# Side-chain replacements in a nanobody against a bacteriocin immunity protein

The target was a bacteriocin immunity protein from Intestinibaculum porci.

Target sequence: MNRKKSVFSFLNQVLDDQSLNPQEYTVIKKCADEIEQGTDINRALLTLKATLSALSVKQELSPSGLSCLSEISRREPSTSVSSMWNFMMKKKKD

Starting nanobody, numbered sequentially rather than by an antibody scheme: QVQLQESGGGLVQAGGSLRLTCALSERTSSINTLGWFRQPPGKEREFVASLKVDIGTTHYTDSVKGRFTISRDNAENTLYLQMNSLKTEDTAVYYCAAGRYYASYRAERYDYWGQGTQVTVSS

Predicted complex (target, then binder):
Amino acid sequence: MNRKKSVFSFLNQVLDDQSLNPQEYTVIKKCADEIEQGTDINRALLTLKATLSALSVKQELSPSGLSCLSEISRREPSTSVSSMWNFMMKKKKD
Amino acid sequence: QVQLQESGGGLVQAGGSLRLTCALSERTSSINTLGWFRQPPGKEREFVASLKVDIGTTHYTDSVKGRFTISRDNAENTLYLQMNSLKTEDTAVYYCAAGRYYASYRAERYDYWGQGTQVTVSS
Repeated sequence: MNRKKSVFSFLNQVLDDQSLNPQEYTVIKKCADEIEQGTDINRALLTLKATLSALSVKQELSPSGLSCLSEISRREPSTSVSSMWNFMMKKKKD
Repeated sequence: QVQLQESGGGLVQAGGSLRLTCALSERTSSINTLGWFRQPPGKEREFVASLKVDIGTTHYTDSVKGRFTISRDNAENTLYLQMNSLKTEDTAVYYCAAGRYYASYRAERYDYWGQGTQVTVSS
């Protein structure tokens, strides 16, 4: 499975949510752009997580933005098993 | 970069039909949505129709449902808008647009725009 295509498809589906506020849309689109341009997927997702987390602390995330943050956090590799990321992504459930 | 050029606009009587064509100079596979917008005289640009490139799903503004059809020809890299049962309120400059991600009805989410083609519907 091409992980880049899987993550891109996820981000594209998130960007399809018309209820995203402009701030959420901008940061998620930037993440997708970076991945398409060759940025390391884990680094791009960590940057997105950090940005969305900062918005969450300021109570500026919509329900859709919170769902995105939850999903990228769920997909994050564990502290000791970074290779488990591919195992955890969509292999077992959609 | 993707360049878009509309054609097929003109003057048509109410009840008539017109087909708009948008030629895309796409050199990448990064386009995921195609759309048509219009700007009526003295009004803001408004959404008409969109198409998700990979799965073919379409969305239309309510006022054009059943009368307008968005479609594309993959071989010729061309987007169409078939407009039937035209009304005077359909008079506008029509724009085609392309987005790198799904964008549906939100104009600000489209990355590339054509220059527009005038459609005038007379009674």

Every structure and binding outcome described here came from computational prediction, and none was measured.

## 1. Ser104→Arg

With Ser104→Arg in CDR3, the binder was predicted to hold the target more firmly. Serine had rested against target Gln18. Arginine kept that contact and added a salt bridge to target Asp16, so the gain probably came from a longer polar side chain that could reach both residues. This variant became the parent sequence.

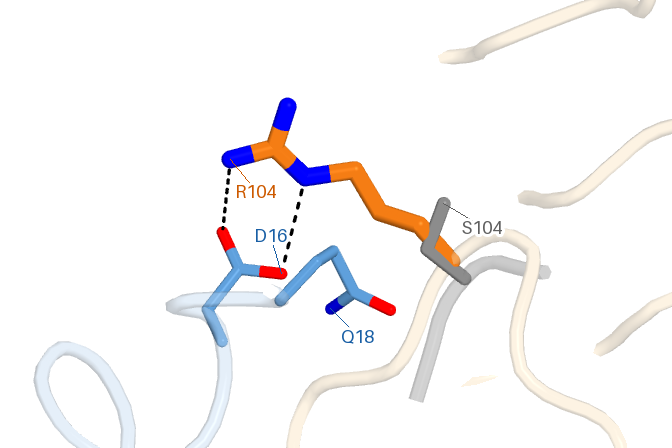
Ser104→Arg beside target Asp16 and Gln18, with the old side chain in gray, the new one in orange and target residues in blue. Dashes in these pictures mark polar contacts in a single prediction; the description keeps to bonds found in a majority of the models.

## 2. Arg109→Ser

With Arg109→Ser in CDR3, the modelled association with the target deteriorated sharply. Arginine had hydrogen-bonded to the backbone of target Leu15, Asp17 and Leu20 while lying against Gln18 and Tyr25. The serine variant could not be placed reliably on the target, presumably because so short a side chain could supply neither the reach nor the packing. Arg109 was kept.

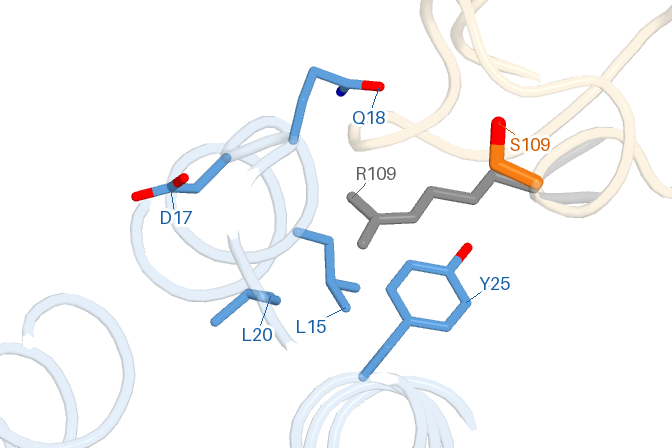
Arg109→Ser, with the variant laid onto the earlier design's pose, near target Leu15, Asp17, Gln18, Leu20 and Tyr25.

## 3. Tyr105→Pro

When it came to Tyr105→Pro in CDR3, predicted binding got much worse. Both residues packed against target Gln18, and binder Arg104 even gained packing against target Asp16, so the contacts did not explain the loss. Proline restricts the backbone and lacks an amide hydrogen, which may have strained the loop. The parent sequence retained Tyr105.

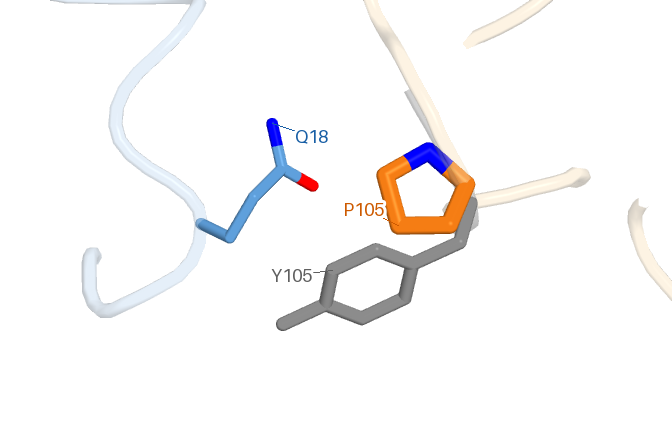
Tyr105→Pro next to target Gln18.

## 4. Asn32→Tyr

Asn32→Tyr in CDR1 left the computed hold on the target tighter than that of the parent sequence. The partner was target Phe8 both before and after. An aromatic ring offers phenylalanine a broader, less polar surface than a small amide does, which plausibly made the same contact more favorable. Tyr32 was carried forward alongside Arg104.

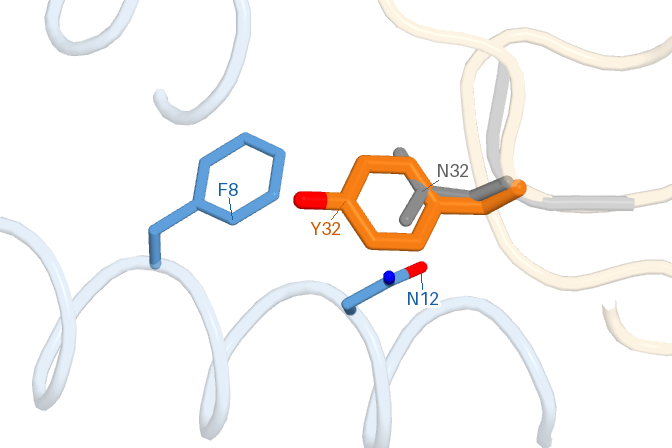
Asn32→Tyr with target Phe8 and Asn12.

## 5. Asp111→Glu

When Asp111→Glu was put into CDR3, predicted affinity held about level. Either acid formed a salt bridge with target Lys29. The flexible lysine could apparently accommodate an extra methylene in its partner, with nothing gained from the longer reach. Asp111 stayed in the parent sequence.

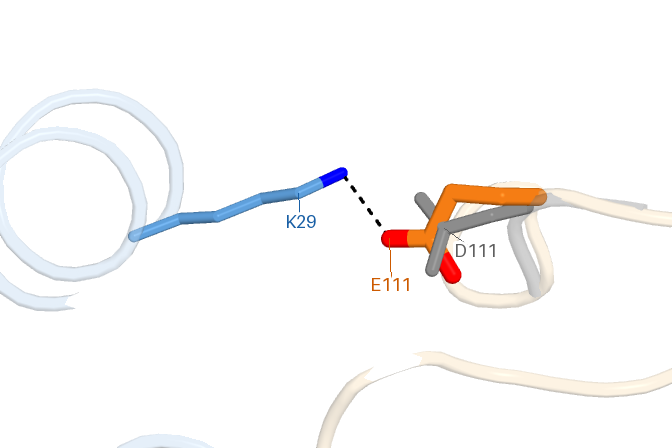
Asp111→Glu beside target Lys29.

## 6. Tyr102→Ala

Tyr102→Ala in CDR3 was a large loss for predicted binding. Tyrosine had covered target Asn12, Gln13 and Asp16, with its backbone hydrogen-bonded to Asn12. Alanine kept that bond, added a backbone bond to target Tyr25 and sat against Leu15 and Asp16, while binder Tyr32 lost its packing with target Phe8. The new contacts apparently could not compensate for the missing ring, and the replacement was dropped.

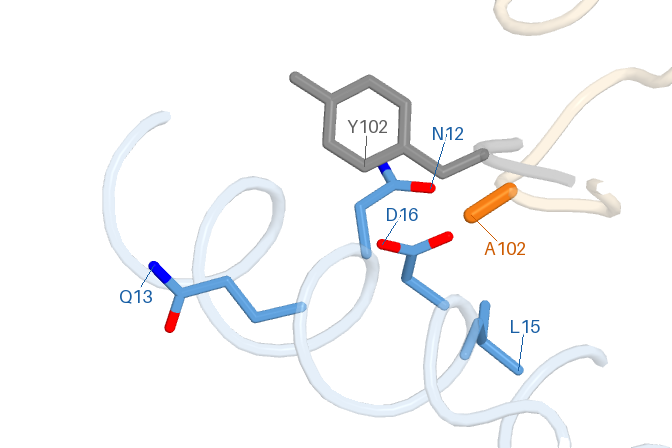
Tyr102→Ala among target Asn12, Gln13, Leu15 and Asp16.

## 7. Tyr102→Ile

With Tyr102→Ile, the binder was expected to hold the target far less firmly. Where tyrosine had spread over target Asn12, Gln13 and Asp16, isoleucine yielded no dependable model of the complex. Hydrophobic bulk alone seemed insufficient, perhaps because a branched side chain cannot lie along a helix as a flat ring can. Tyr102 remained.

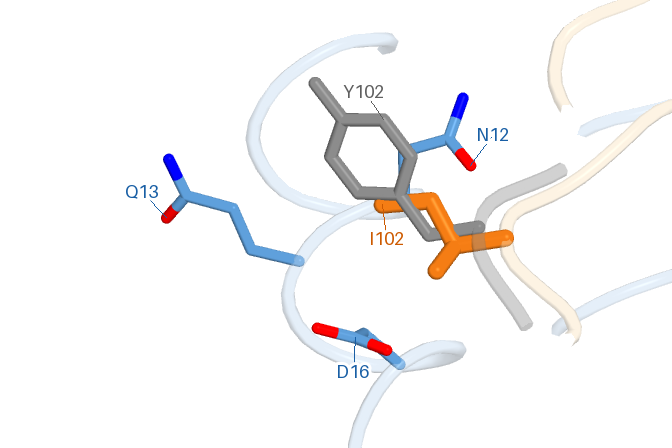
Tyr102→Ile with target Asn12, Gln13 and Asp16.

## 8. Tyr101→Ile

With Tyr101→Ile in CDR3, the computed association deteriorated severely. Tyrosine had nestled among target Phe8, Asn12, Leu15, Lys29, Ala32 and Asp33, hydrogen-bonding to both the side chain and the backbone of Asp33. With isoleucine, the binder's position became uncertain. The shorter residue probably filled this site poorly, and its side chain could form neither bond. Tyr101 was retained.

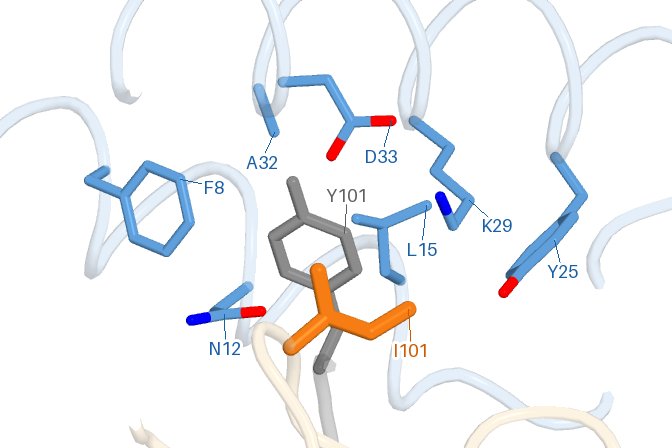
Tyr101→Ile among target Phe8, Asn12, Leu15, Tyr25, Lys29, Ala32 and Asp33.

## 9. Arg109→Glu

As for Arg109→Glu, modelled binding got far worse. Arginine's bonds to the backbone of target Leu15, Asp17 and Leu20 and its packing with Tyr25 disappeared, and glutamate found no lasting partner. The binder shifted, and its Arg106 lost a hydrogen bond to the backbone of target Gln18. A carboxylate cannot donate hydrogen bonds to backbone carbonyls, which likely made it a poor match here. The variant was set aside.

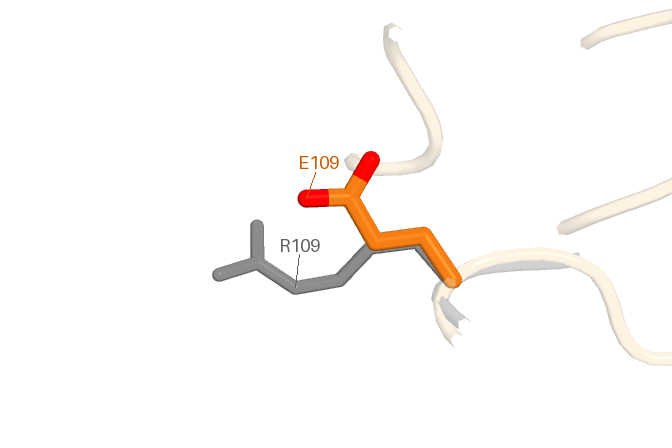
Arg109→Glu, with the old binder laid onto the new pose and no target residue close enough to be drawn.

## 10. Arg109→Phe

Arg109→Phe left the predicted hold looser than that of the parent sequence. Phenylalanine preserved the packing with target Tyr25 but gave up arginine's hydrogen bonds. New bonds appeared elsewhere: from the backbones of binder Tyr102 and Tyr105 to target Tyr25 and Gln18, respectively, and from binder Arg106 to the backbone of target Leu20. These and the retained packing may explain why the loss was milder than with serine or glutamate. Arg109 stayed.

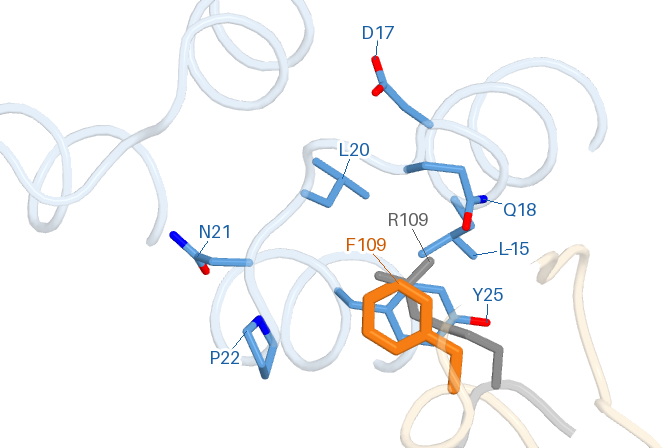
Arg109→Phe near target Leu15, Asp17, Gln18, Leu20, Asn21, Pro22 and Tyr25.

## 11. Arg106→Tyr

When Arg106→Tyr was introduced into CDR3, computed affinity was essentially unchanged. Arginine had leaned on target Gln18 and hydrogen-bonded to its backbone, whereas tyrosine kept only the packing. That bond therefore seemed to contribute little. The replacement was not carried forward.

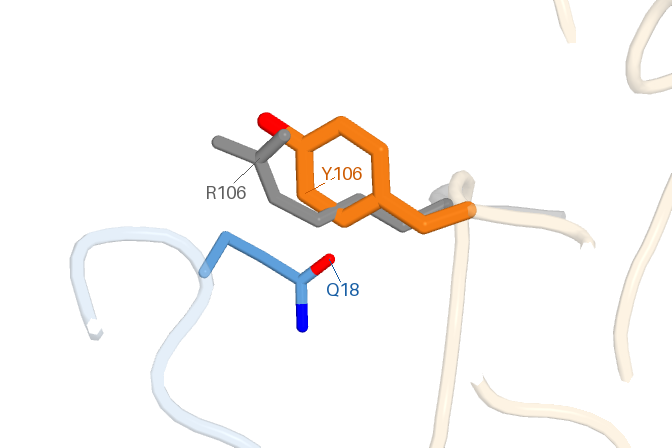
Arg106→Tyr beside target Gln18.

## 12. Tyr32→Pro

Tyr32→Pro counted as a loss for modelled binding. Tyrosine had packed against target Phe8, but proline only grazed Phe8 and Asn12. Binder Tyr101 gained a hydrogen bond to the backbone of target Ala32, which was not enough to compensate. Together with the earlier comparison to asparagine, this suggested that position 32 benefited from a broad surface against Phe8. Tyr32 was kept.

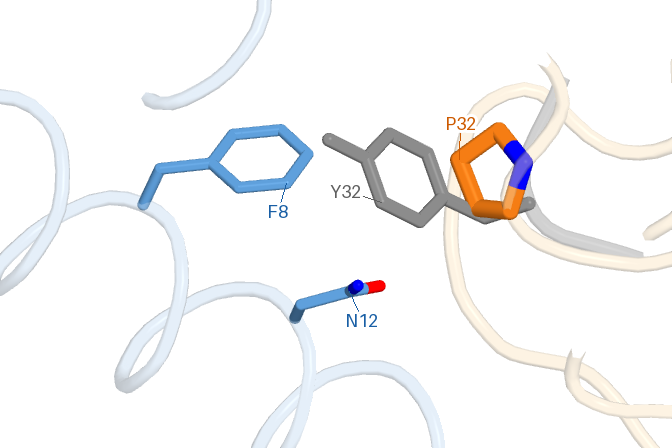
Tyr32→Pro with target Phe8 and Asn12.

## 13. Arg106→Asp

With Arg106→Asp, the binder was predicted to hold the target about as firmly as before. Aspartate lost the hydrogen bond to the backbone of target Gln18 and made only marginal contact with that residue. Since even a charge reversal was tolerated, position 106 appeared peripheral, unlike position 109. The parent sequence was unchanged.

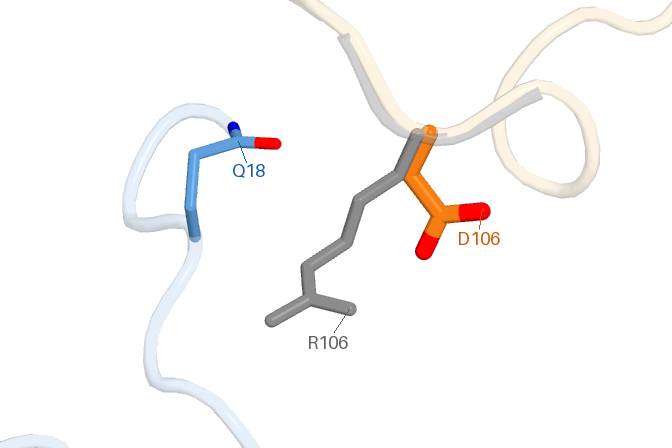
Arg106→Asp next to target Gln18.

## 14. Lys52→Ser

With Lys52→Ser in CDR2, the predicted association weakened greatly. Lysine had formed a salt bridge with target Asp16, while serine made no consistent contact with the target. Binder Arg106 picked up a hydrogen bond to target Gln18. The size of the loss suggested that Asp16 needed its lysine partner even with binder Arg104 nearby. Lys52 was retained.

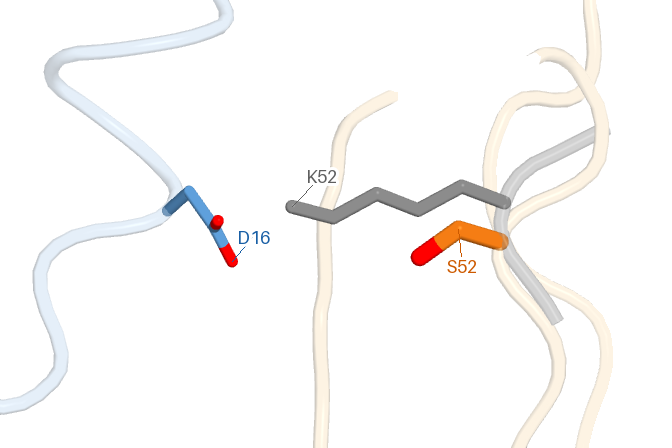
Lys52→Ser with target Asp16.

## 15. Ser30→Lys

In the case of Ser30→Lys in CDR1, computed binding stayed roughly where it was. Serine had only brushed target Glu36. Although lysine could in principle pair with that acid, it settled on no target residue, perhaps because an exposed, flexible side chain was equally well served by water. Ser30 remained.

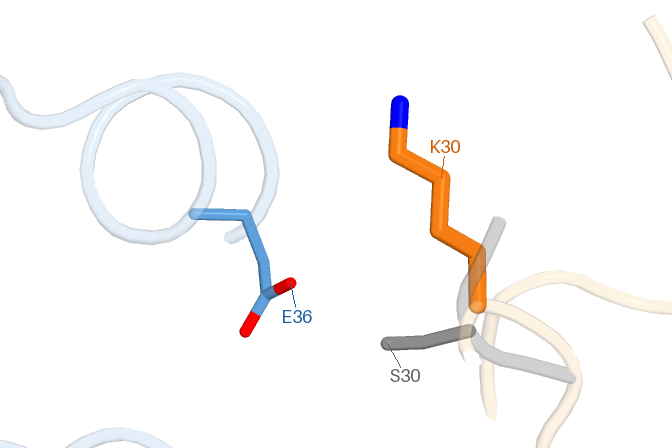
Ser30→Lys near target Glu36.

## 16. Tyr102→Lys

Tyr102→Lys left the modelled hold much looser than that of the parent sequence. Tyrosine's packing with target Asn12, Gln13 and Asp16 gave way to a complex too uncertain to interpret. A positive charge near Asp16 was apparently no substitute for the ring, in keeping with the losses from alanine and isoleucine. The replacement was discarded.

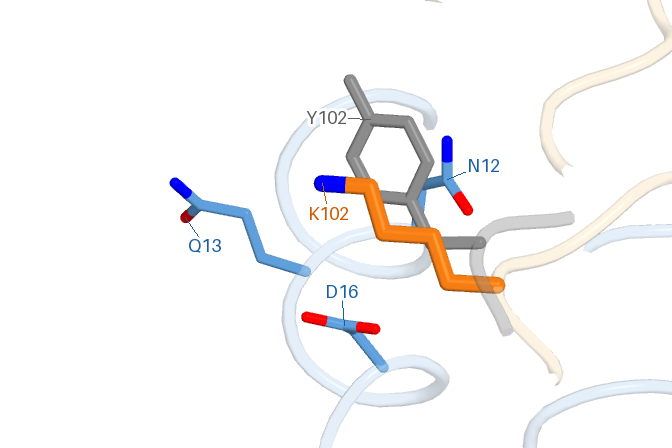
Tyr102→Lys beside target Asn12, Gln13 and Asp16.

## 17. Tyr101→Phe

When Tyr101→Phe went into the binder, expected affinity fell. The ring still lay against target Phe8, Leu15, Lys29, Ala32 and Asp33, but both hydrogen bonds to Asp33 and the contact with Asn12 were gone. Because only the hydroxyl was removed, this variant isolated its contribution, while the heavier loss with isoleucine suggested that the ring mattered too. Tyr101 stayed.

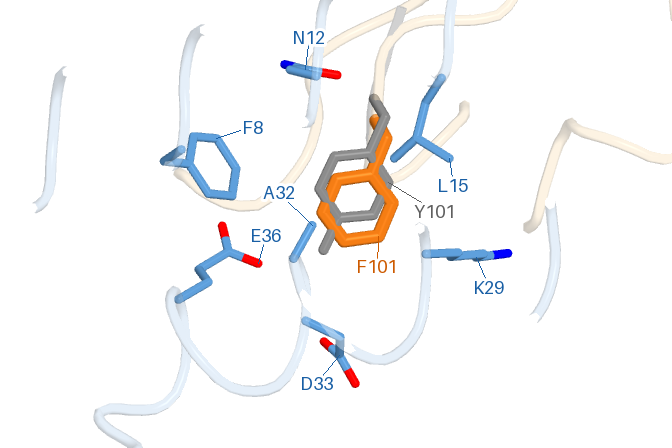
Tyr101→Phe among target Phe8, Asn12, Leu15, Lys29, Ala32, Asp33 and Glu36.

## 18. Ala103→Thr

Ala103→Thr in CDR3 was a gain for predicted binding. Both residues made only glancing contact with target Asp16 and Gln18, and binder Arg109 lost its hydrogen bond to the backbone of target Leu15, so the contacts did not account for the improvement. The branched threonine may have steadied the loop. Thr103 joined Tyr32 and Arg104 in the parent sequence.

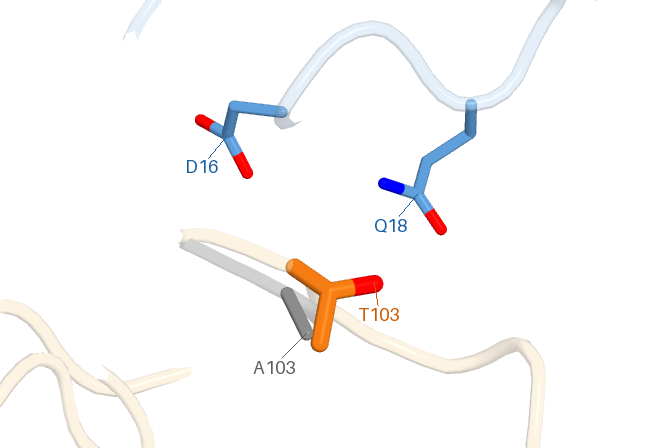
Ala103→Thr near target Asp16 and Gln18.

## 19. Arg104→Gln

With Arg104→Gln, the modelled binder held the target about as firmly as the parent sequence did. Arginine had packed against target Asp16 and Gln18 and formed a salt bridge with Asp16. Glutamine hydrogen-bonded to Asp16 instead and kept the Gln18 contact, suggesting that polar reach mattered more here than charge. Arg104 was kept.

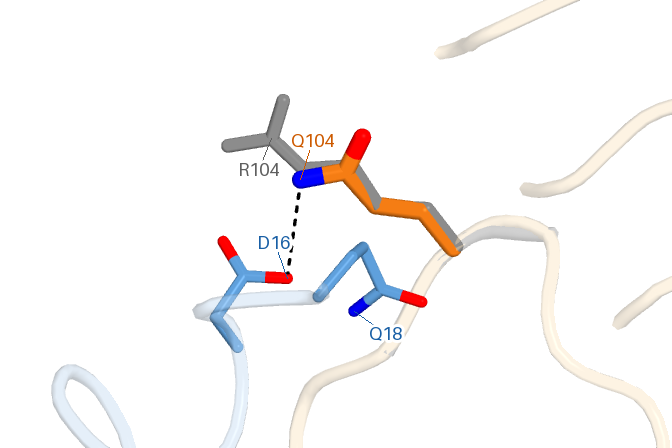
Arg104→Gln beside target Asp16 and Gln18.

## The final design and what the target favored

The best design carried Asn32→Tyr + Ala103→Thr + Ser104→Arg. It was predicted to bind far better than the starting nanobody, and its interface was modelled with confidence.

Final sequence: QVQLQESGGGLVQAGGSLRLTCALSERTSSIYTLGWFRQPPGKEREFVASLKVDIGTTHYTDSVKGRFTISRDNAENTLYLQMNSLKTEDTAVYYCAAGRYYTRYRAERYDYWGQGTQVTVSS

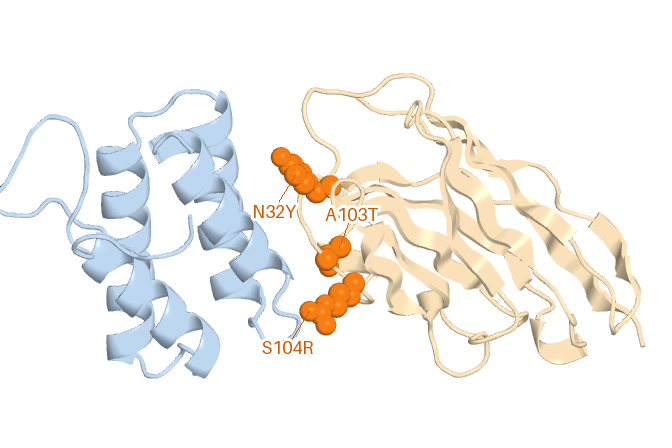
The whole final complex, with the target in pale blue, the binder in pale orange and the side chains that differ from the start as orange spheres.

The predictions favored an interface carried by binder Tyr101, Tyr102, Arg109 and Lys52. Position 101 did best with both a ring to sit among the target's helical residues and a hydroxyl to bond with target Asp33. Position 102 favored tyrosine across target Asn12, Gln13 and Asp16. Position 109 called for arginine, which could both bond to the backbone of the target loop and lie against target Tyr25, and position 52 for lysine opposite target Asp16.

Around this core, the models preferred an aromatic residue at binder position 32 against target Phe8, a long polar residue at 104 reaching target Asp16 and, for unclear reasons, threonine at 103. Either acid served at 111 opposite target Lys29, and positions 30 and 106 tolerated the replacements tried. The predictions argued against proline at 32 or 105, non-aromatic residues at 101 or 102, serine at 52, and exchanging Arg109 for a small, acidic or purely hydrophobic side chain.